User: What surface does this minibinder cover on its target, a winged helix-turn-helix domain-containing protein from Methanobrevibacter?

Target: MVGRKQIHLKQHLSTKEIEDLLNEYNYYYKIYLRLLFIRMIDKGEKLDYVCELLDITIPTGYNWLNAYNEGGFEGLKPKFAGGRPSKLSTEQFLKLKELIEEKVDNGEKLSRKDVHKLIIEEFNVDYSLKRVGEIIRKCGFNYNKAYPFLYKAT

Starting binder: SKRMFIIGALVLLIFEGKMLRVLERIKDKIDPKDYESAKASLEEQIEKIKDLKDNLVEVTPEEIEKLAAAFATSESQADNLLALIRKAN

Here is the predicted structure of the unmutated complex.
Amino acid sequence: MVGRKQIHLKQHLSTKEIEDLLNEYNYYYKIYLRLLFIRMIDKGEKLDYVCELLDITIPTGYNWLNAYNEGGFEGLKPKFAGGRPSKLSTEQFLKLKELIEEKVDNGEKLSRKDVHKLIIEEFNVDYSLKRVGEIIRKCGFNYNKAYPFLYKAT
Amino acid sequence: SKRMFIIGALVLLIFEGKMLRVLERIKDKIDPKDYESAKASLEEQIEKIKDLKDNLVEVTPEEIEKLAAAFATSESQADNLLALIRKAN
């Protein structure tokens, strides 16, 4: 296949070094936003206006407020300093499987959307709903249109 | 260190860009005079932060004070933009 015309970067930094720098800047920026959020709320500003200023959703704003109230500044820091990982590690997948098994065994009704939210909240990975469905089946669970909640597959 | 100074400047530049996007989103809901004043202030601050970052030779107490002043200015701009958001609603 003949290559297409492309603009090439000079090799001042490796791909890994570029990704590390981007993650580091992103981490400090996320901390900065969360500190601004807390300062404005402490000054009595309305949460919805602060969320509009910072370009975050209102649910995100409540999550930050709750995290700060529960764990102070440490609770507010992003859990994953290297940015959002693109997929679950093998260890994270095993932990997800155990967590789903525990919830289902305790009688909780989990939909595919519930598992999507759980993966984001526990591991900071944002899969498509189609991919979440594939993950659910890999964990040994199923669901369908008539019963859209997880049950153990045979 | 020089690395941390550059990170601080880049954090402010990203935030200034975000504030410009928010200002453009509410443009039609606020006084045109307030819009032009806020936009000019944000654009001026962006250039000042770029100059501070790009002209840095070494990190001195004087350079640290300039970066701290830039953070204070960006926070003041955020407070002003929040006031404009209140007026828009």

Advisor: It covers a mostly helical face. Binder helix 1 lies along the target's Y25, Y28, Y29 and Y32, while helix 3 covers the target's hydrophobic M40, Y49, V50 and L53, bordered by charged R39, K43, E45 and E52. All structures and binding outcomes here are computed, not measured.

User: Taking the start as the reference, what does I14T do?

Advisor: The modelled interface improves, and this mutant becomes the reference. On helix 1, threonine keeps isoleucine's contact with target Y29 and adds a hydrogen bond to target Y25. Either its hydroxyl or its smaller size could be responsible.

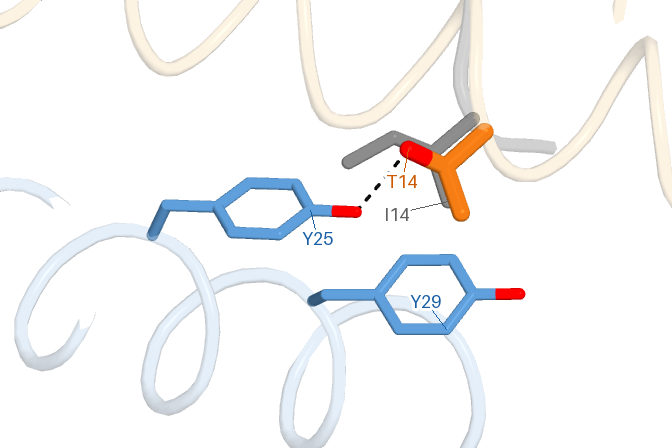
I14T beside target Y25 and Y29, with the old side chain gray, the new one orange and target residues blue. Each close-up shows one of several predicted models, with close polar atoms joined by dashes; the text goes by what most predictions agree on, which may be fewer bonds.

User: What about R3K/I7M/L82A?

Advisor: It scores far below the reference, where binder R3 pairs with target E24, I7 lies against target E24 and Y28, and L82 fills the target patch around M40. The mutant cannot be placed reliably. Alanine may leave that patch underfilled, but the mutations are not separated.

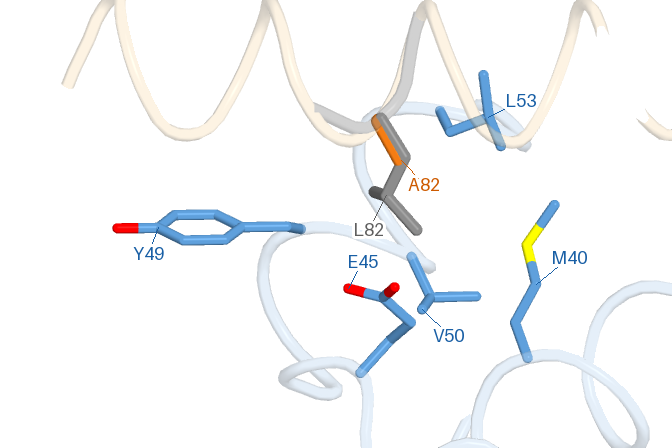
L82A, laid onto the earlier pose, with target M40, E45, Y49, V50 and L53.

User: And I7R/V11A/L12R?

Advisor: The modelled interface deteriorates sharply, leaving no trustworthy arrangement. All the original side chains touch target tyrosines, with binder V11 nestled among Y25, Y28, Y29 and Y32. Shrinking it while adding charges nearby probably spoils that packing.

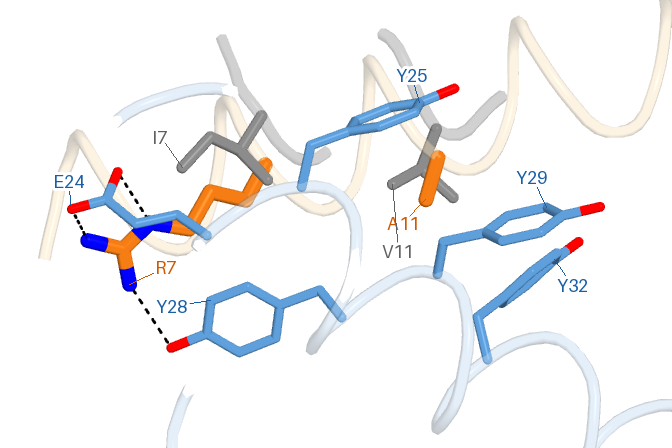
V11A and I7R with target E24, Y25, Y28, Y29 and Y32.

User: How does M19W/S37A fare?

Advisor: It scores above the reference, and both mutations carry forward. Binder M19 has no stable contact, whereas tryptophan's broad ring reaches target L36, L53 and L54. Position 37, on helix 2, stays off the interface, so W19 is the likelier contributor, though it is not tested alone.

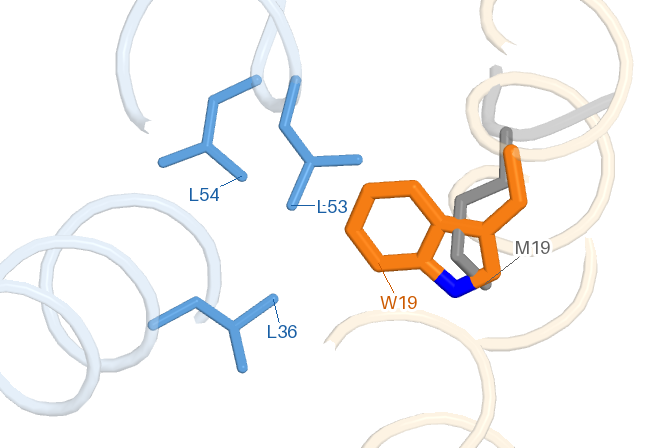
M19W with target L36, L53 and L54.

User: What happens with I85M?

Advisor: The prediction is about level, so I85 stays. On helix 3, methionine keeps target Y49 and E52 but loses L53. Gains elsewhere, including a salt bridge from binder R25 to target E52, may compensate.

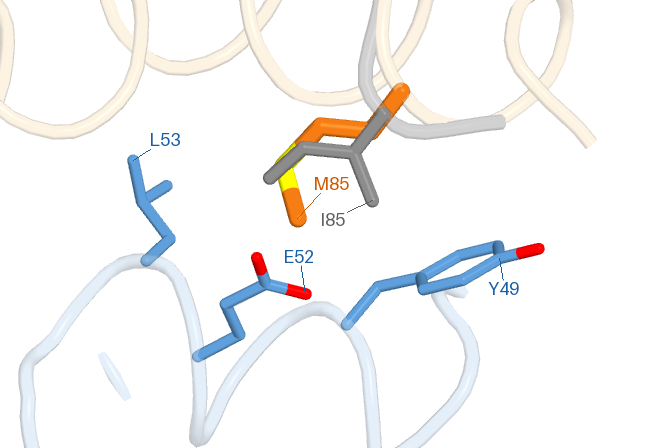
I85M with target Y49, E52 and L53.

User: And G8L/F15V?

Advisor: The modelled interface holds steady, and neither mutation is kept. Valine retains target Y29 and Y32 but lacks phenylalanine's reach to L33 and L36, while binder K18 picks up L33. Position 8 makes no lasting contact either way. The ring at 15 appears dispensable.

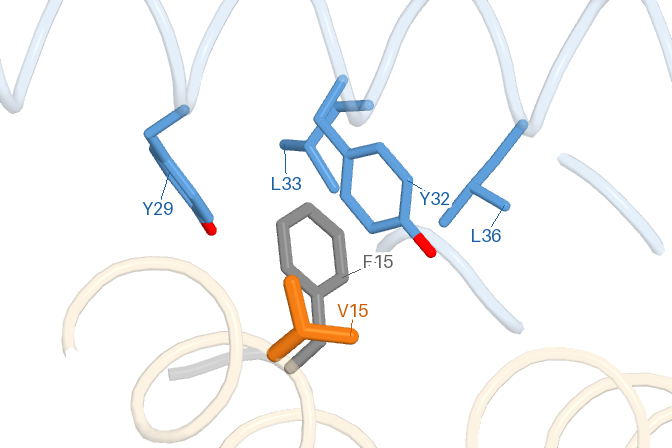
F15V with target Y29, Y32, L33 and L36.

User: What does K18R/V22W/A78L do?

Advisor: This mutant falls far below the reference and has no dependable bound position. In the reference, binder K18 hydrogen-bonds to the backbone of target L54, V22 rests on target L53, and A78 grazes target M40 and L53. Enlarging them together may crowd this area.

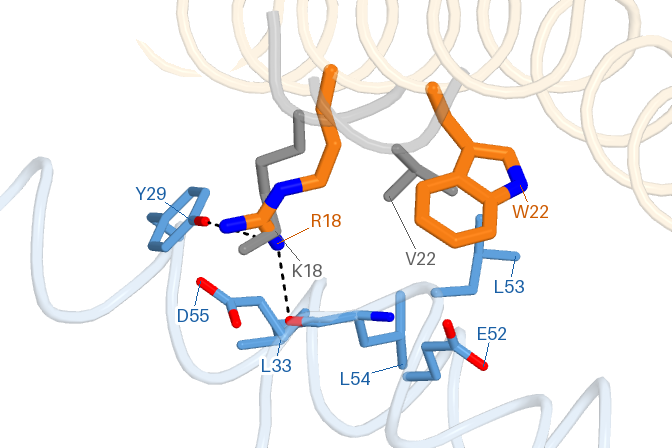
K18R and V22W with target Y29, L33 and E52 through D55.

User: How about G8L/S74N/E75I/N80H?

Advisor: The modelled interface improves, making this the reference. Binder L8 now meets target Y28, and N74 hydrogen-bonds to target Y32, where glycine and serine offer no stable contact. I75 gives up glutamate's salt bridge to target R39 but lies against both R39 and Y32. Position 80 stays out of contact. Fuller coverage of the tyrosines plausibly helps, though no single mutation can take credit.

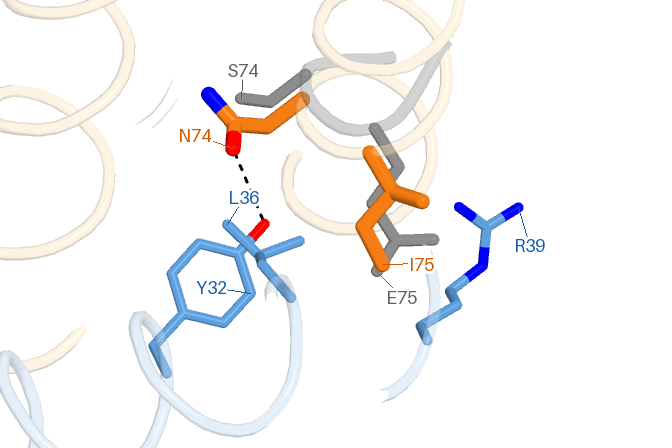
E75I and S74N with target Y32, L36 and R39.

User: What about L10D/L81I/I85R?

Advisor: It scores far below the reference. Binder positions 10 and 81 still touch target Y25 and L53 respectively, while R85 trades target L53 for a salt bridge with E52. Binder K18 also loses its backbone hydrogen bond. Charged groups may be poor substitutes for hydrocarbon against these tyrosines and leucines.

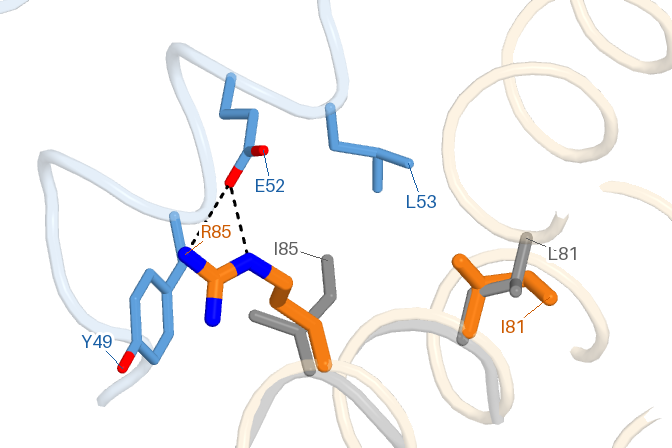
I85R and L81I with target Y49, E52 and L53, the old binder laid onto the new pose.

User: And R25K/L82W/I85T?

Advisor: The modelled interface deteriorates severely, and no credible complex emerges. Binder R25 only skims the target in the reference, but L82 and I85 both press against target Y49 and L53. Tryptophan may be too bulky there, and threonine too polar.

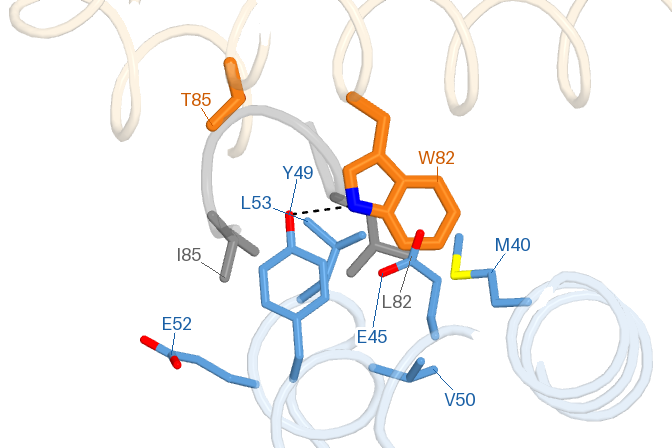
L82W and I85T with target M40, E45, Y49, V50, E52 and L53.

User: What comes of A78F/L82K?

Advisor: It lands far below the reference. F78 reaches target M40, L53 and L54, much more than alanine does. However, K82 loses leucine's contacts with target Y49, V50 and L53 while forming a salt bridge to E45, and binder W19 and L81 also lose L53. The gains apparently cannot repay the disrupted hydrophobic packing.

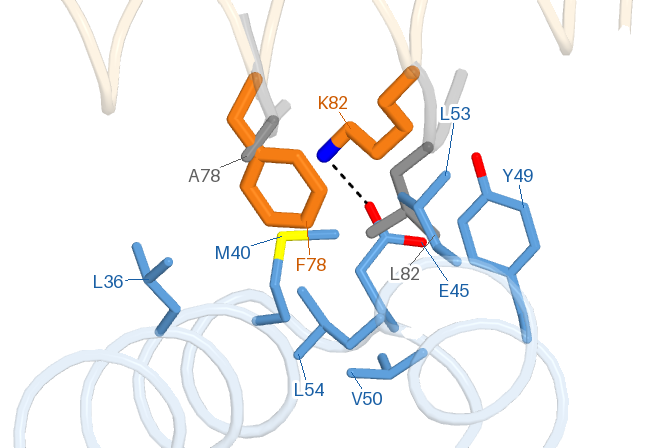
L82K and A78F with target residues including M40, E45, Y49 and L53.

User: How does M4F/R25Q/A78S/D79Q do?

Advisor: The modelled interface deteriorates. F4 keeps methionine's contact with target Y28, and binder positions 25 and 78 are marginal to begin with. Neutral Q79 loses aspartate's salt bridges to target R39 and K43, a plausible cause, though not an isolated one.

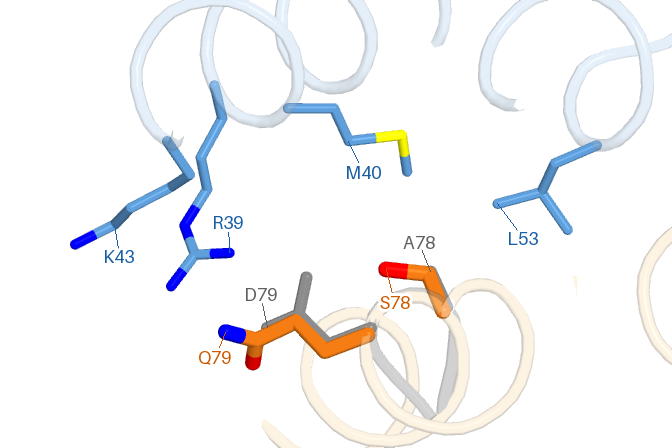
D79Q and A78S with target R39, M40, K43 and L53.

User: What does T14A do?

Advisor: It scores about the same, so T14 remains. Alanine keeps target Y29 but drops the hydrogen bond to Y25. This suggests that the predicted gain from I14T owes more to removing bulk than to adding that bond.

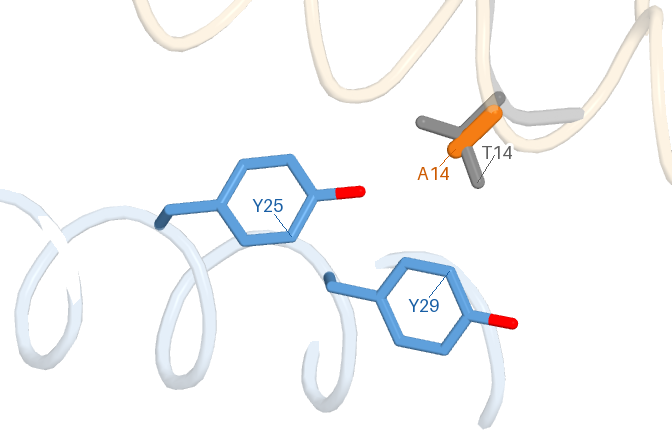
T14A with target Y25 and Y29.

User: And I75V/D79E?

Advisor: The modelled interface is essentially unchanged, and the reference stands. V75 keeps target Y32 and R39 and adds L36, while E79 preserves the salt bridges to target R39 and K43. Charge seems to matter more than length at 79.

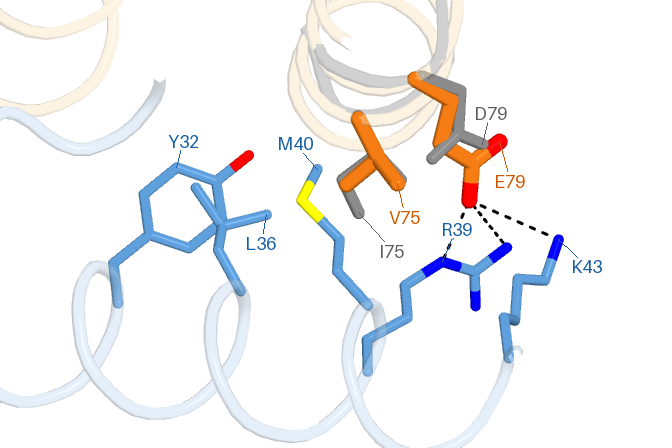
I75V and D79E with target Y32, L36, R39, M40 and K43.

User: What about F15V/V22A/L82V?

Advisor: This mutant scores above the reference and replaces it. V15 keeps target Y29 and Y32, A22 still touches target L53, and V82 loses L53 but holds the rest of leucine's patch. Binder K18 gains target L33, and R25 gains a salt bridge to target E52. Smaller nonpolar side chains may let the helices settle better, though their separate effects are unclear.

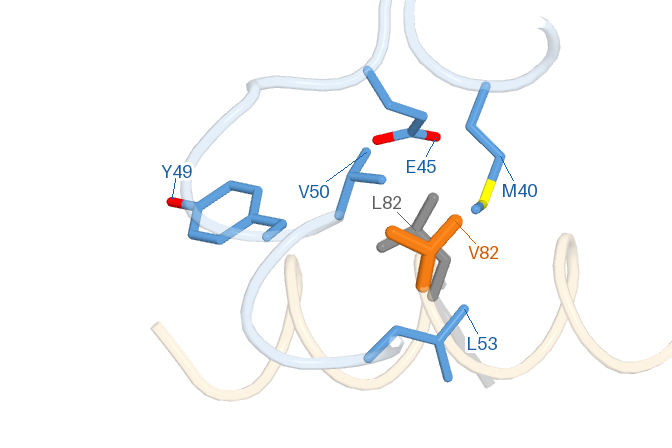
L82V with target M40, E45, Y49, V50 and L53.

User: And R3Q/L10E/L12Q/I85V?

Advisor: The modelled interface deteriorates greatly. Q3 loses arginine's contact with target L21 and its salt bridge to E24, E10 puts a charge against target Y25, and V85 no longer reaches target L53. Position 12 only brushes target Y32 either way. Several of these changes may contribute.

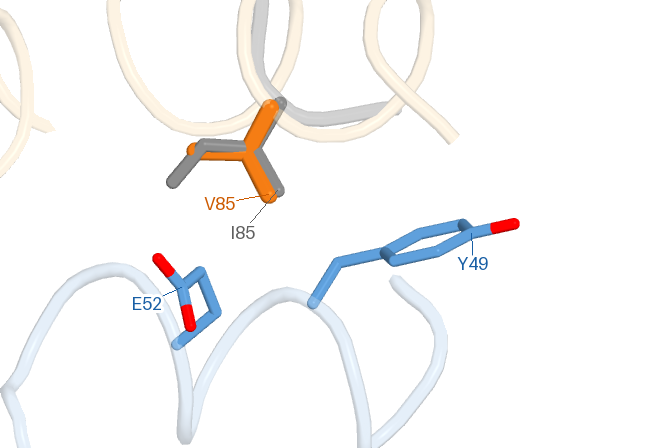
I85V with target Y49 and E52, the old binder laid onto the new pose.

User: Which design comes out best overall?

Advisor: The one carrying G8L/I14T/F15V/M19W/V22A/S37A/S74N/E75I/N80H/L82V, whose interface is confidently predicted and scores far above the start.

Its sequence: SKRMFIILALVLLTVEGKWLRALERIKDKIDPKDYEAAKASLEEQIEKIKDLKDNLVEVTPEEIEKLAAAFATNISQADHLVALIRKAN

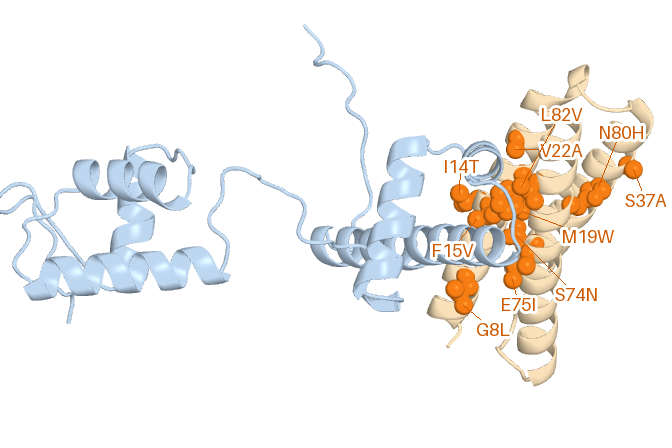
The final complex, with the target pale blue, the binder pale orange and side chains that differ from the start as orange spheres.

User: What does this target want from a binder?

Advisor: Along the target's tyrosines, the predictions favor nonpolar side chains at binder positions 7, 10, 11 and 15, a small residue at 14, and possibly L8 and a hydrogen-bonding N74. Over the neighboring hydrophobic patch, they favor tryptophan at 19, small residues at 22 and 78, valine or leucine at 82, and isoleucine or methionine at 85. Around the edge, they favor keeping binder R3 by target E24, K18 by the target's L54 backbone, and an acid at 79 by target R39.

They disfavor acids at 10, added bulk around 22 and 78, loss of charge at 79, and tiny, very large or charged residues at 82. Those cautions come from combined mutations, so each is an inference.